# Side-chain swaps in a minibinder against MsrB

The target is peptide methionine sulfoxide reductase MsrB.

Target sequence: MSETKPPIERTEDEWKDILTPEEFRVLRKHGTESAGTSPLNEEKREGTFVCAGCGRPLFASDAKYESGTGWPSFYQPIEGGAVTTHKDRSLFMTRTEVRCAECDGHLGHVFPDGPQPTGLRYCMNGVAMDFEPQGE

Starting minibinder: SEAEMIERFLAGILRLLAKYPKFAALRAELERRRGQLSPRDILAVFYRHFYRSKDDDFHAAAMDMLYFVRQLEREIREARQ

Predicted starting complex, target first:
Amino acid sequence: MSETKPPIERTEDEWKDILTPEEFRVLRKHGTESAGTSPLNEEKREGTFVCAGCGRPLFASDAKYESGTGWPSFYQPIEGGAVTTHKDRSLFMTRTEVRCAECDGHLGHVFPDGPQPTGLRYCMNGVAMDFEPQGE
Amino acid sequence: SEAEMIERFLAGILRLLAKYPKFAALRAELERRRGQLSPRDILAVFYRHFYRSKDDDFHAAAMDMLYFVRQLEREIREARQ
């Protein structure tokens, strides 16, 4: 089997040319959007959440659930290999960071306090993603 | 008791916050309301300060606090059994 497609690589200046300042701050500089601010919190249509940096499909709408956190939340990615995980030091704890497997963009974090079937909560920055409605 | 669990949790949080001068206003609000805060009230205090700041440390603190409060709420529910 050939390996997966290599990550998209761009310089920081190239990313700044294609991303909004807030997208850049989150995807490339590991920022976190303010809770409750993303319109994707209220996105309920069928469709796919894709990486805002590169368009890689990341989460399907059927894995999205209301977590009460103020960030878009999912219990699993759309497929194995869509994201990668990395240990991340926070102010008060070590977390598990989630990045887009294609462009290595920072998406958010995953926690073991989620619902069945996985027990996981992928707590994603809405600004790091775009939504593509199914059909029509 | 539930009140004792919340007090121990809050005392620990206040000690962590004391290490960071930038959190003085956040810490002062929690101290002022000590004994009057549910776990959700504690989280709401963090979110209020987070919403008002572009400093990533406030964002990280709120994210960490969300996880800690969810754990505390779980412990309280289990203790009621």

All structures and binding changes here are computed, not measured, and reflect how a prediction model judges each variant's interface.

## Trial 1: A to F at position 61

Swapping A to F at position 61 is predicted to diminish binding. In the starting design, A61 on helix 4 rests against the target's F92. With phenylalanine there, the model cannot place the binder reliably, possibly because the ring needs room that F92 already occupies. Alanine stays.

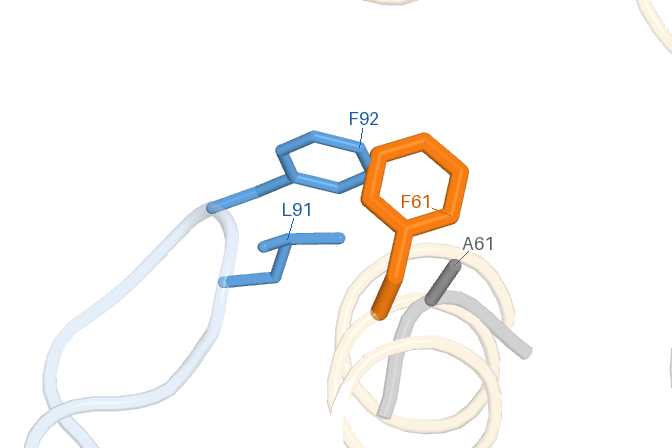
A to F at position 61, overlaid on the earlier pose, with the old side chain gray, the new one orange, and target residues L91 and F92 blue. Dashes in these pictures mark polar contacts in a single prediction; a bond that most other predictions lack is treated as absent in the text.

## Trial 2: D to F at position 64

With D to F at position 64, the design is predicted to bind far worse. D64, on helix 4, forms a salt bridge with the target's R95, hydrogen bonds to S90 and the F92 backbone, and lies against F92 and M93. Phenylalanine can supply neither the charge nor the hydrogen bonds, which may be why the variant has no dependable pose. The swap is dropped.

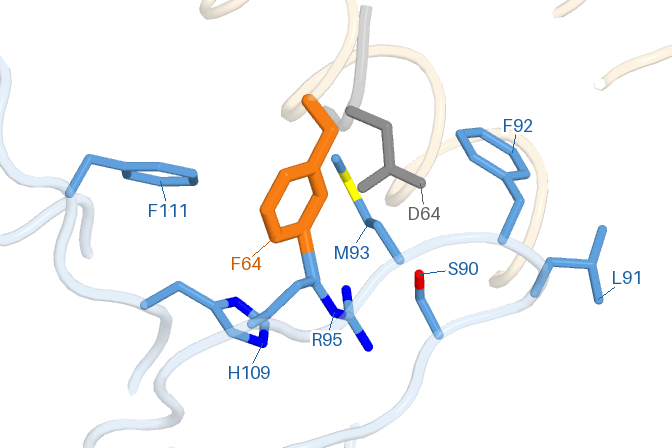
D to F at position 64, with target residues including S90, F92, M93 and R95.

## Trial 3: F to R at position 23

Changing F to R at position 23 makes the design much less likely to bind, by the model. F23 sits in a binder loop and touches the target's L91. The variant's placement is uncertain, but a charged arginine is plausibly a poor partner for that greasy leucine. F23 is kept.

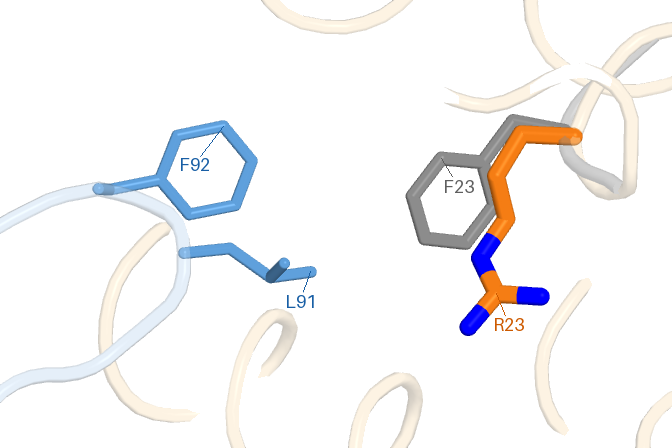
F to R at position 23, beside the target's L91 and F92.

## Trial 4: Y to S at position 67

The swap of Y to S at position 67 is predicted to diminish binding. From helix 4, Y67 spreads across the target's M93, F111 and P112. Serine keeps a hydroxyl but is probably too short to cover this nonpolar patch, though there is no trustworthy pose to check. Tyrosine stays.

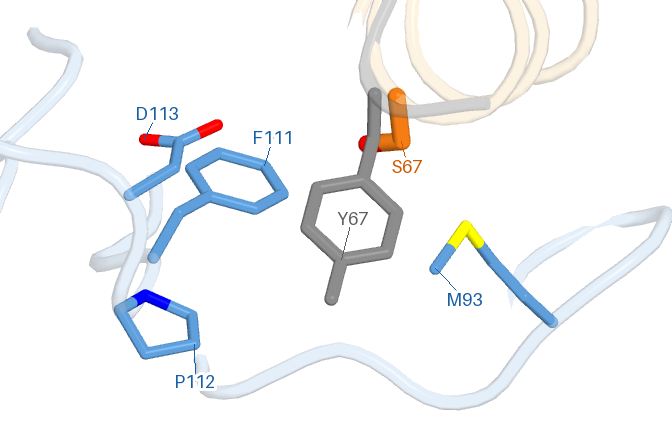
Y to S at position 67, with the target's M93, F111, P112 and D113.

## Trial 5: R to E at position 40

Predicted binding is about the same after R to E at position 40. Neither side chain makes lasting contact with the target from this spot on helix 3, which likely explains why reversing the charge matters so little. Some contacts shift elsewhere: the binder's Y20 gains a hydrogen bond to the target's L91 backbone, while D64 loses its bond to the F92 backbone. The starting design remains the running best.

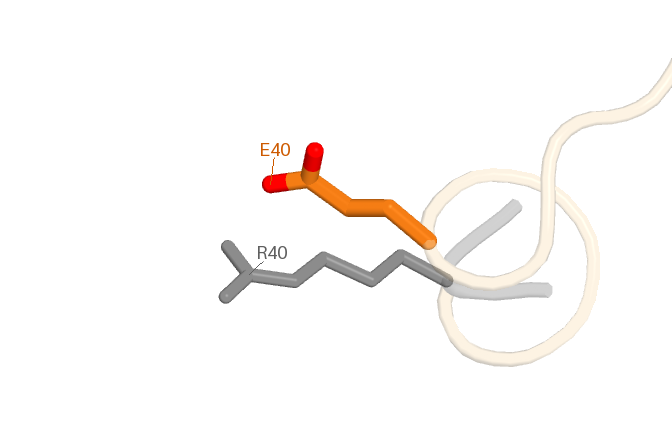
R to E at position 40, with no target residue near enough to draw.

## Trial 6: L to Y at position 16

A variant with L to Y at position 16 is predicted to bind worse. L16, on helix 1, makes a hydrophobic contact with the target's F92. Tyrosine is larger and has a polar tip, so it may fit less comfortably, but the model settles on no clear arrangement. Leucine is retained.

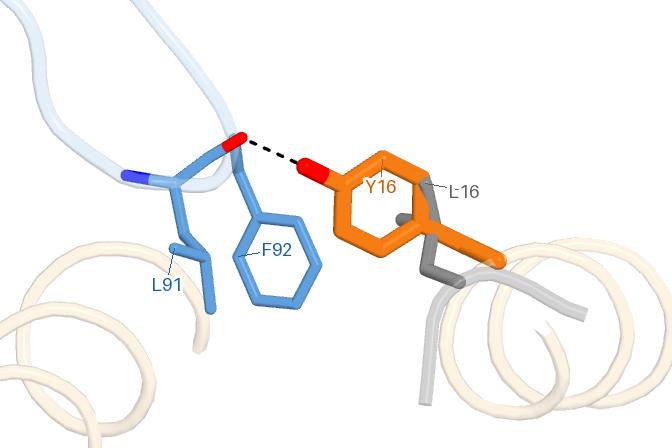
L to Y at position 16, near the target's L91 and F92.

## Trial 7: Y to A at position 67

Going from Y to A at position 67 is predicted to diminish binding sharply. Alanine offers only a methyl group where the ring meets the target's M93, F111 and P112, and the complex becomes uncertain. As with serine, the missing ring is the likely cost, although the contacts do not say why alanine fares worse. The running best is unchanged.

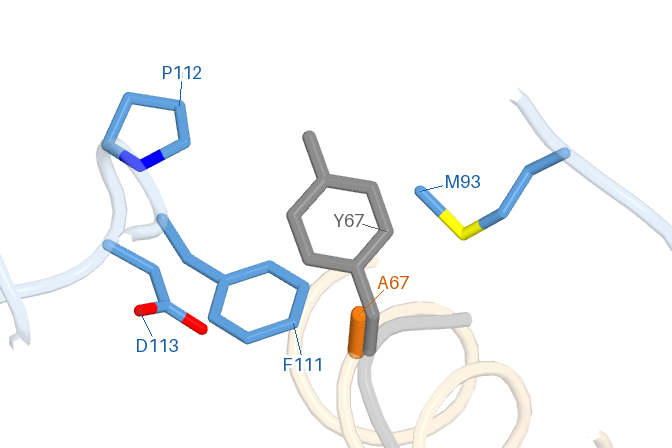
Y to A at position 67, overlaid on the earlier pose, with the target's M93, F111, P112 and D113.

## Trial 8: L to F at position 66

Swapping L to F at position 66 is predicted to boost binding greatly. On helix 4, leucine touches the target's T69 and W71, whereas phenylalanine lies against G68, T69 and R121. A flat ring may suit this surface, since glycine leaves its backbone exposed and arginine pairs well with aromatics.

Elsewhere, the binder's Y47 settles against the target's T69, and D56 gains contact with G31 and a hydrogen bond to the T32 backbone. The binder's D64 loses its bond to the F92 backbone. This variant becomes the running best.

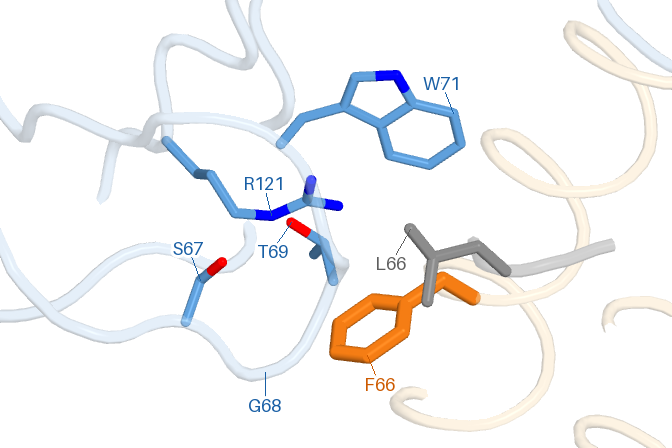
L to F at position 66, with the target's S67, G68, T69, W71 and R121.

## Trial 9: M to P at position 63

By the model, M to P at position 63 leaves the design far less likely to bind. M63 reaches from helix 4 to the target's W71, F111 and C123, and proline retains only W71. The binder's D56 also loses its hold on the target's G31 and T32. Proline is short and lacks the backbone hydrogen that a helix relies on, so it probably underfills the site and strains the helix. Methionine stays.

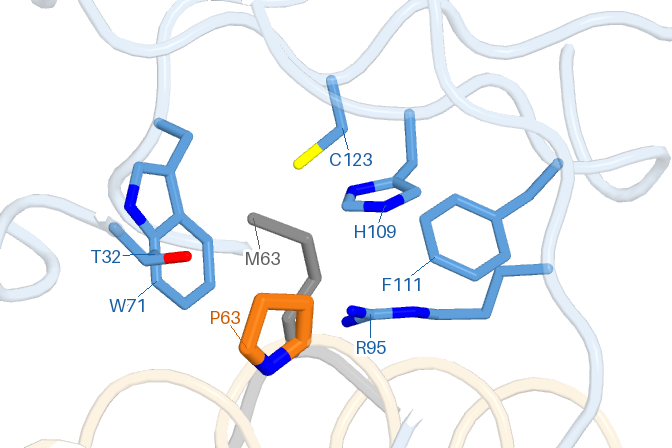
M to P at position 63, with target residues including W71, F111 and C123.

## Trial 10: F to L at position 68

With F to L at position 68, the design is predicted to bind better. Both side chains meet the target's F92 and M93 from helix 4, and some contacts elsewhere disappear, including the hydrogen bond from the binder's H59 to the T32 backbone. The contacts do not explain the gain, though the smaller leucine may fit more easily. L68 joins F66 in the running best.

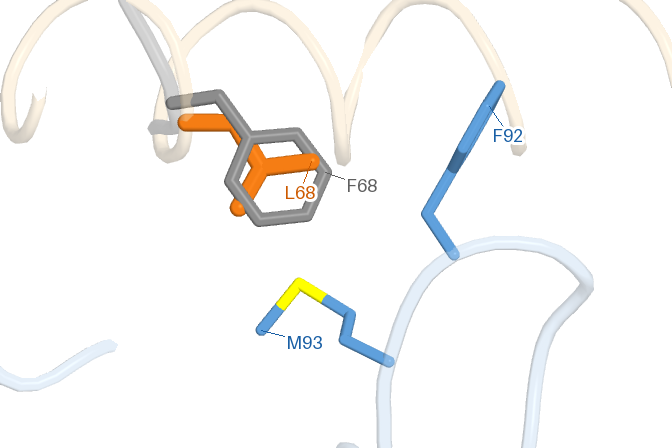
F to L at position 68, beside the target's F92 and M93.

## Trial 11: L to Y at position 16

Made on the current running best, L to Y at position 16 is again predicted to diminish binding. Here leucine and tyrosine both touch the target's L91 and F92, so no lost contact accounts for the result. Tyrosine's shape or polarity may be the trouble, and the swap is set aside.

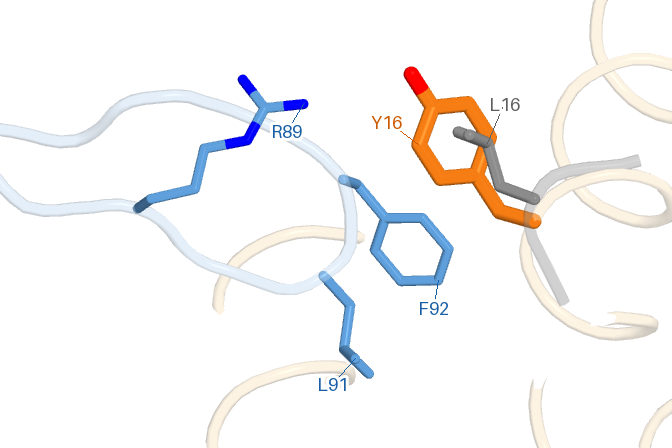
L to Y at position 16, with the target's R89, L91 and F92.

## Trial 12: L to I at position 16

The design with L to I at position 16 is predicted to bind far worse. Isoleucine has the same size as leucine and the same target partners, L91 and F92, so the contacts give no explanation. It does branch closer to the backbone, and together with the tyrosine results this suggests that leucine's particular shape matters. L16 remains.

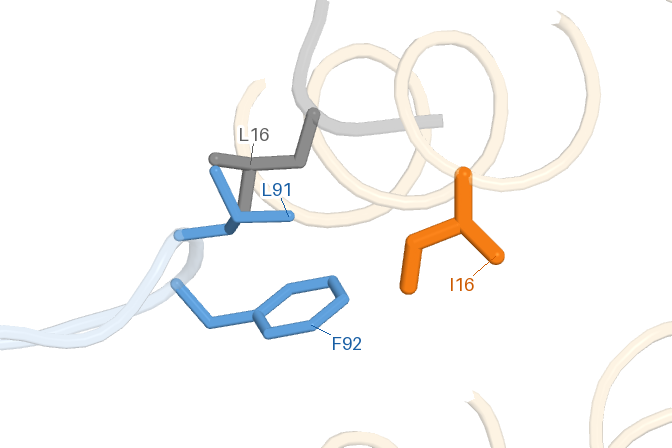
L to I at position 16, with the old binder overlaid on the new pose beside the target's L91 and F92.

## Trial 13: M to W at position 63

Changing M to W at position 63 is predicted to diminish binding severely. Tryptophan keeps methionine's contacts with the target's W71, F111 and C123 and adds T32, G108, H109, M124 and N125, while the binder's H59 parts from E33. Touching more of the target need not mean fitting it better: the rigid rings may crowd a site that suits a slim, flexible chain. M63 is kept.

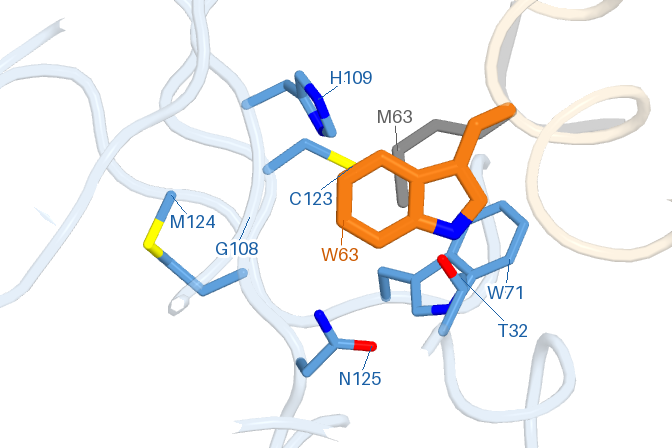
M to W at position 63, with target residues including T32, W71, H109 and C123.

## Trial 14: Y to L at position 67

After Y to L at position 67, the model finds binding much less likely. Leucine reaches the same target residues as tyrosine does in the running best: M93, F111, P112 and D113. Nearby, however, the binder's L17 loses the target's F92, and L68 loses M93. Hydrophobicity alone seems unable to replace the broad ring, and the swap is dropped.

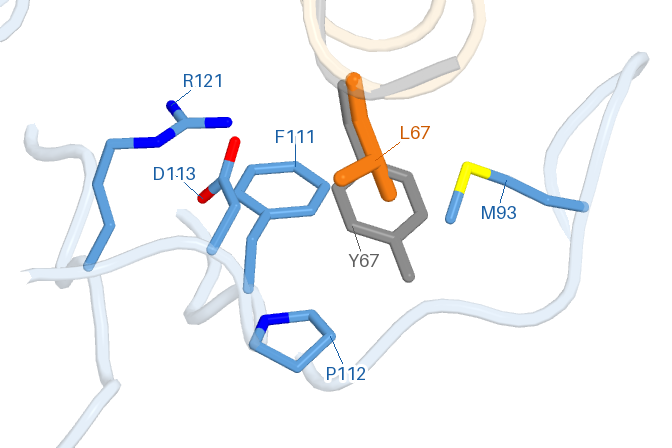
Y to L at position 67, with the target's M93, F111, P112, D113 and R121.

## Trial 15: Y to E at position 20

The swap of Y to E at position 20 is predicted to boost binding. This loop residue leans on the target's L91 both before and after, and farther away the binder's D56 gains packing against T32. Glutamate forms no salt bridge with the target, so the contacts leave the improvement largely unexplained. E20 is carried forward with F66 and L68.

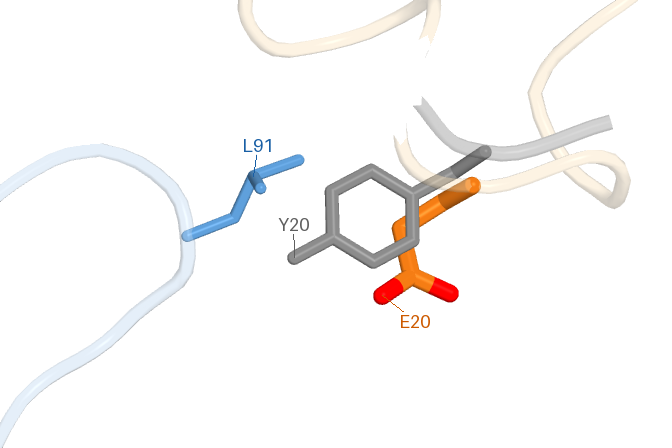
Y to E at position 20, next to the target's L91.

## Trial 16: F to T at position 46

Swapping F to T at position 46 leaves predicted binding essentially unchanged. F46 on helix 3 touches the target's F92, while threonine has no consistent partner on the target. The binder's D64 picks up contact with F92, and with other binder residues also around that ring, F46 may be dispensable. The running best keeps phenylalanine.

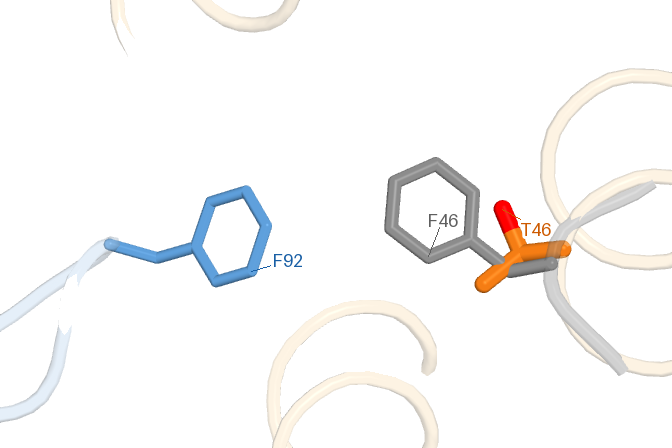
F to T at position 46, with the target's F92.

## Trial 17: Y to I at position 67

With Y to I at position 67, the design is predicted to bind far worse. Isoleucine still meets the target's M93, F111 and D113 but misses P112. On helix 3, the binder's Y47 loses the target's A35 as F50 comes against S34 and A35. Serine, alanine, leucine and isoleucine all fall short here, which points to a need for tyrosine's reach and flat face. Y67 stays.

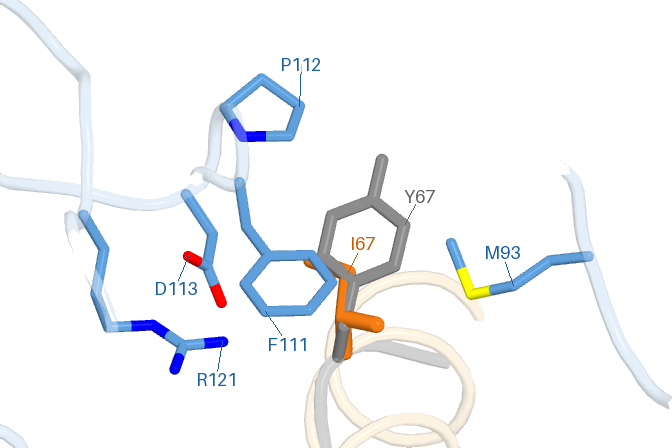
Y to I at position 67, with the target's M93, F111, P112, D113 and R121.

## Trial 18: A to M at position 61

Going from A to M at position 61 makes binding less likely, by the model. Methionine still touches the target's F92, but the binder's E20 loses L91, and D56 loses both its packing and its hydrogen bond with T32. As with phenylalanine, extra bulk may nudge the binder out of place. Alanine is retained.

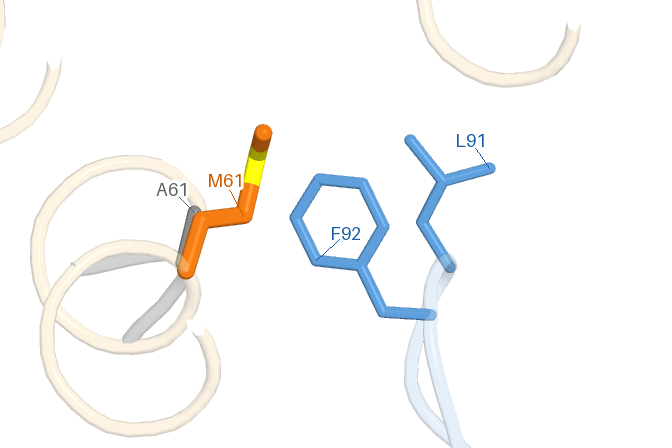
A to M at position 61, beside the target's L91 and F92.

## Trial 19: F to A at position 50

A variant with F to A at position 50 is predicted to bind better. F50, on helix 3, has no persistent target contact, and alanine only grazes the target's S34. Meanwhile the binder's H59 regains its hydrogen bond to the T32 backbone. The benefit may be indirect, with the smaller side chain letting its neighbors settle against this target loop. A50 enters the running best.

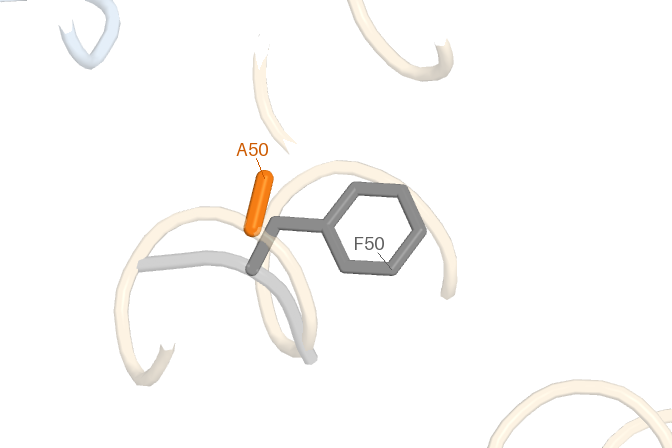
F to A at position 50, with no target residue near enough to draw.

## The resulting design

The best design overall combines L to F at position 66, F to L at position 68, Y to E at position 20 and F to A at position 50. It is predicted to bind far better than the start, and the model is confident in its interface.

Final sequence: SEAEMIERFLAGILRLLAKEPKFAALRAELERRRGQLSPRDILAVFYRHAYRSKDDDFHAAAMDMFYLVRQLEREIREARQ

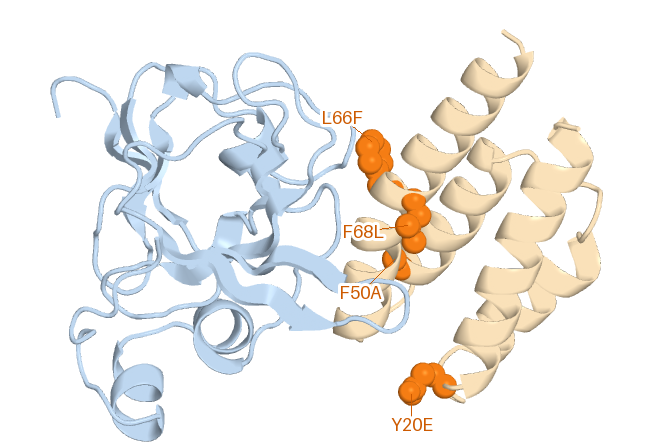
The whole final complex, with MsrB pale blue, the binder pale orange, and side chains that differ from the start as orange spheres.

## What MsrB wants from a binder

The predictions favor an interface carried mainly by helix 4. They prefer a flexible methionine at 63 against the target's W71, F111 and C123, tyrosine at 67 across M93, F111, P112 and D113, and phenylalanine at 66 over G68 and T69. Aspartate at 64 supplies a polar partner for the target's S90 and R95.

The modelled complex also has salt bridges from the binder's D56 and R70 to the target's R25 and D113, respectively, and hydrogen bonds from Y47 and H59 to the target's backbone. No swap tests these.

Around the target's L91, F92 and M93, the predictions favor carefully sized nonpolar side chains: leucine at 16 and 68, phenylalanine at 23 and alanine at 61. Glutamate at 20 and alanine at 50 are also preferred, for less evident reasons, while the swaps tried at 40 and 46 make little difference.

By the model, the things to avoid are bulk at 61, proline or tryptophan at 63, phenylalanine in place of the acid at 64, arginine at 23, tyrosine or isoleucine at 16, and small or aliphatic side chains at 67.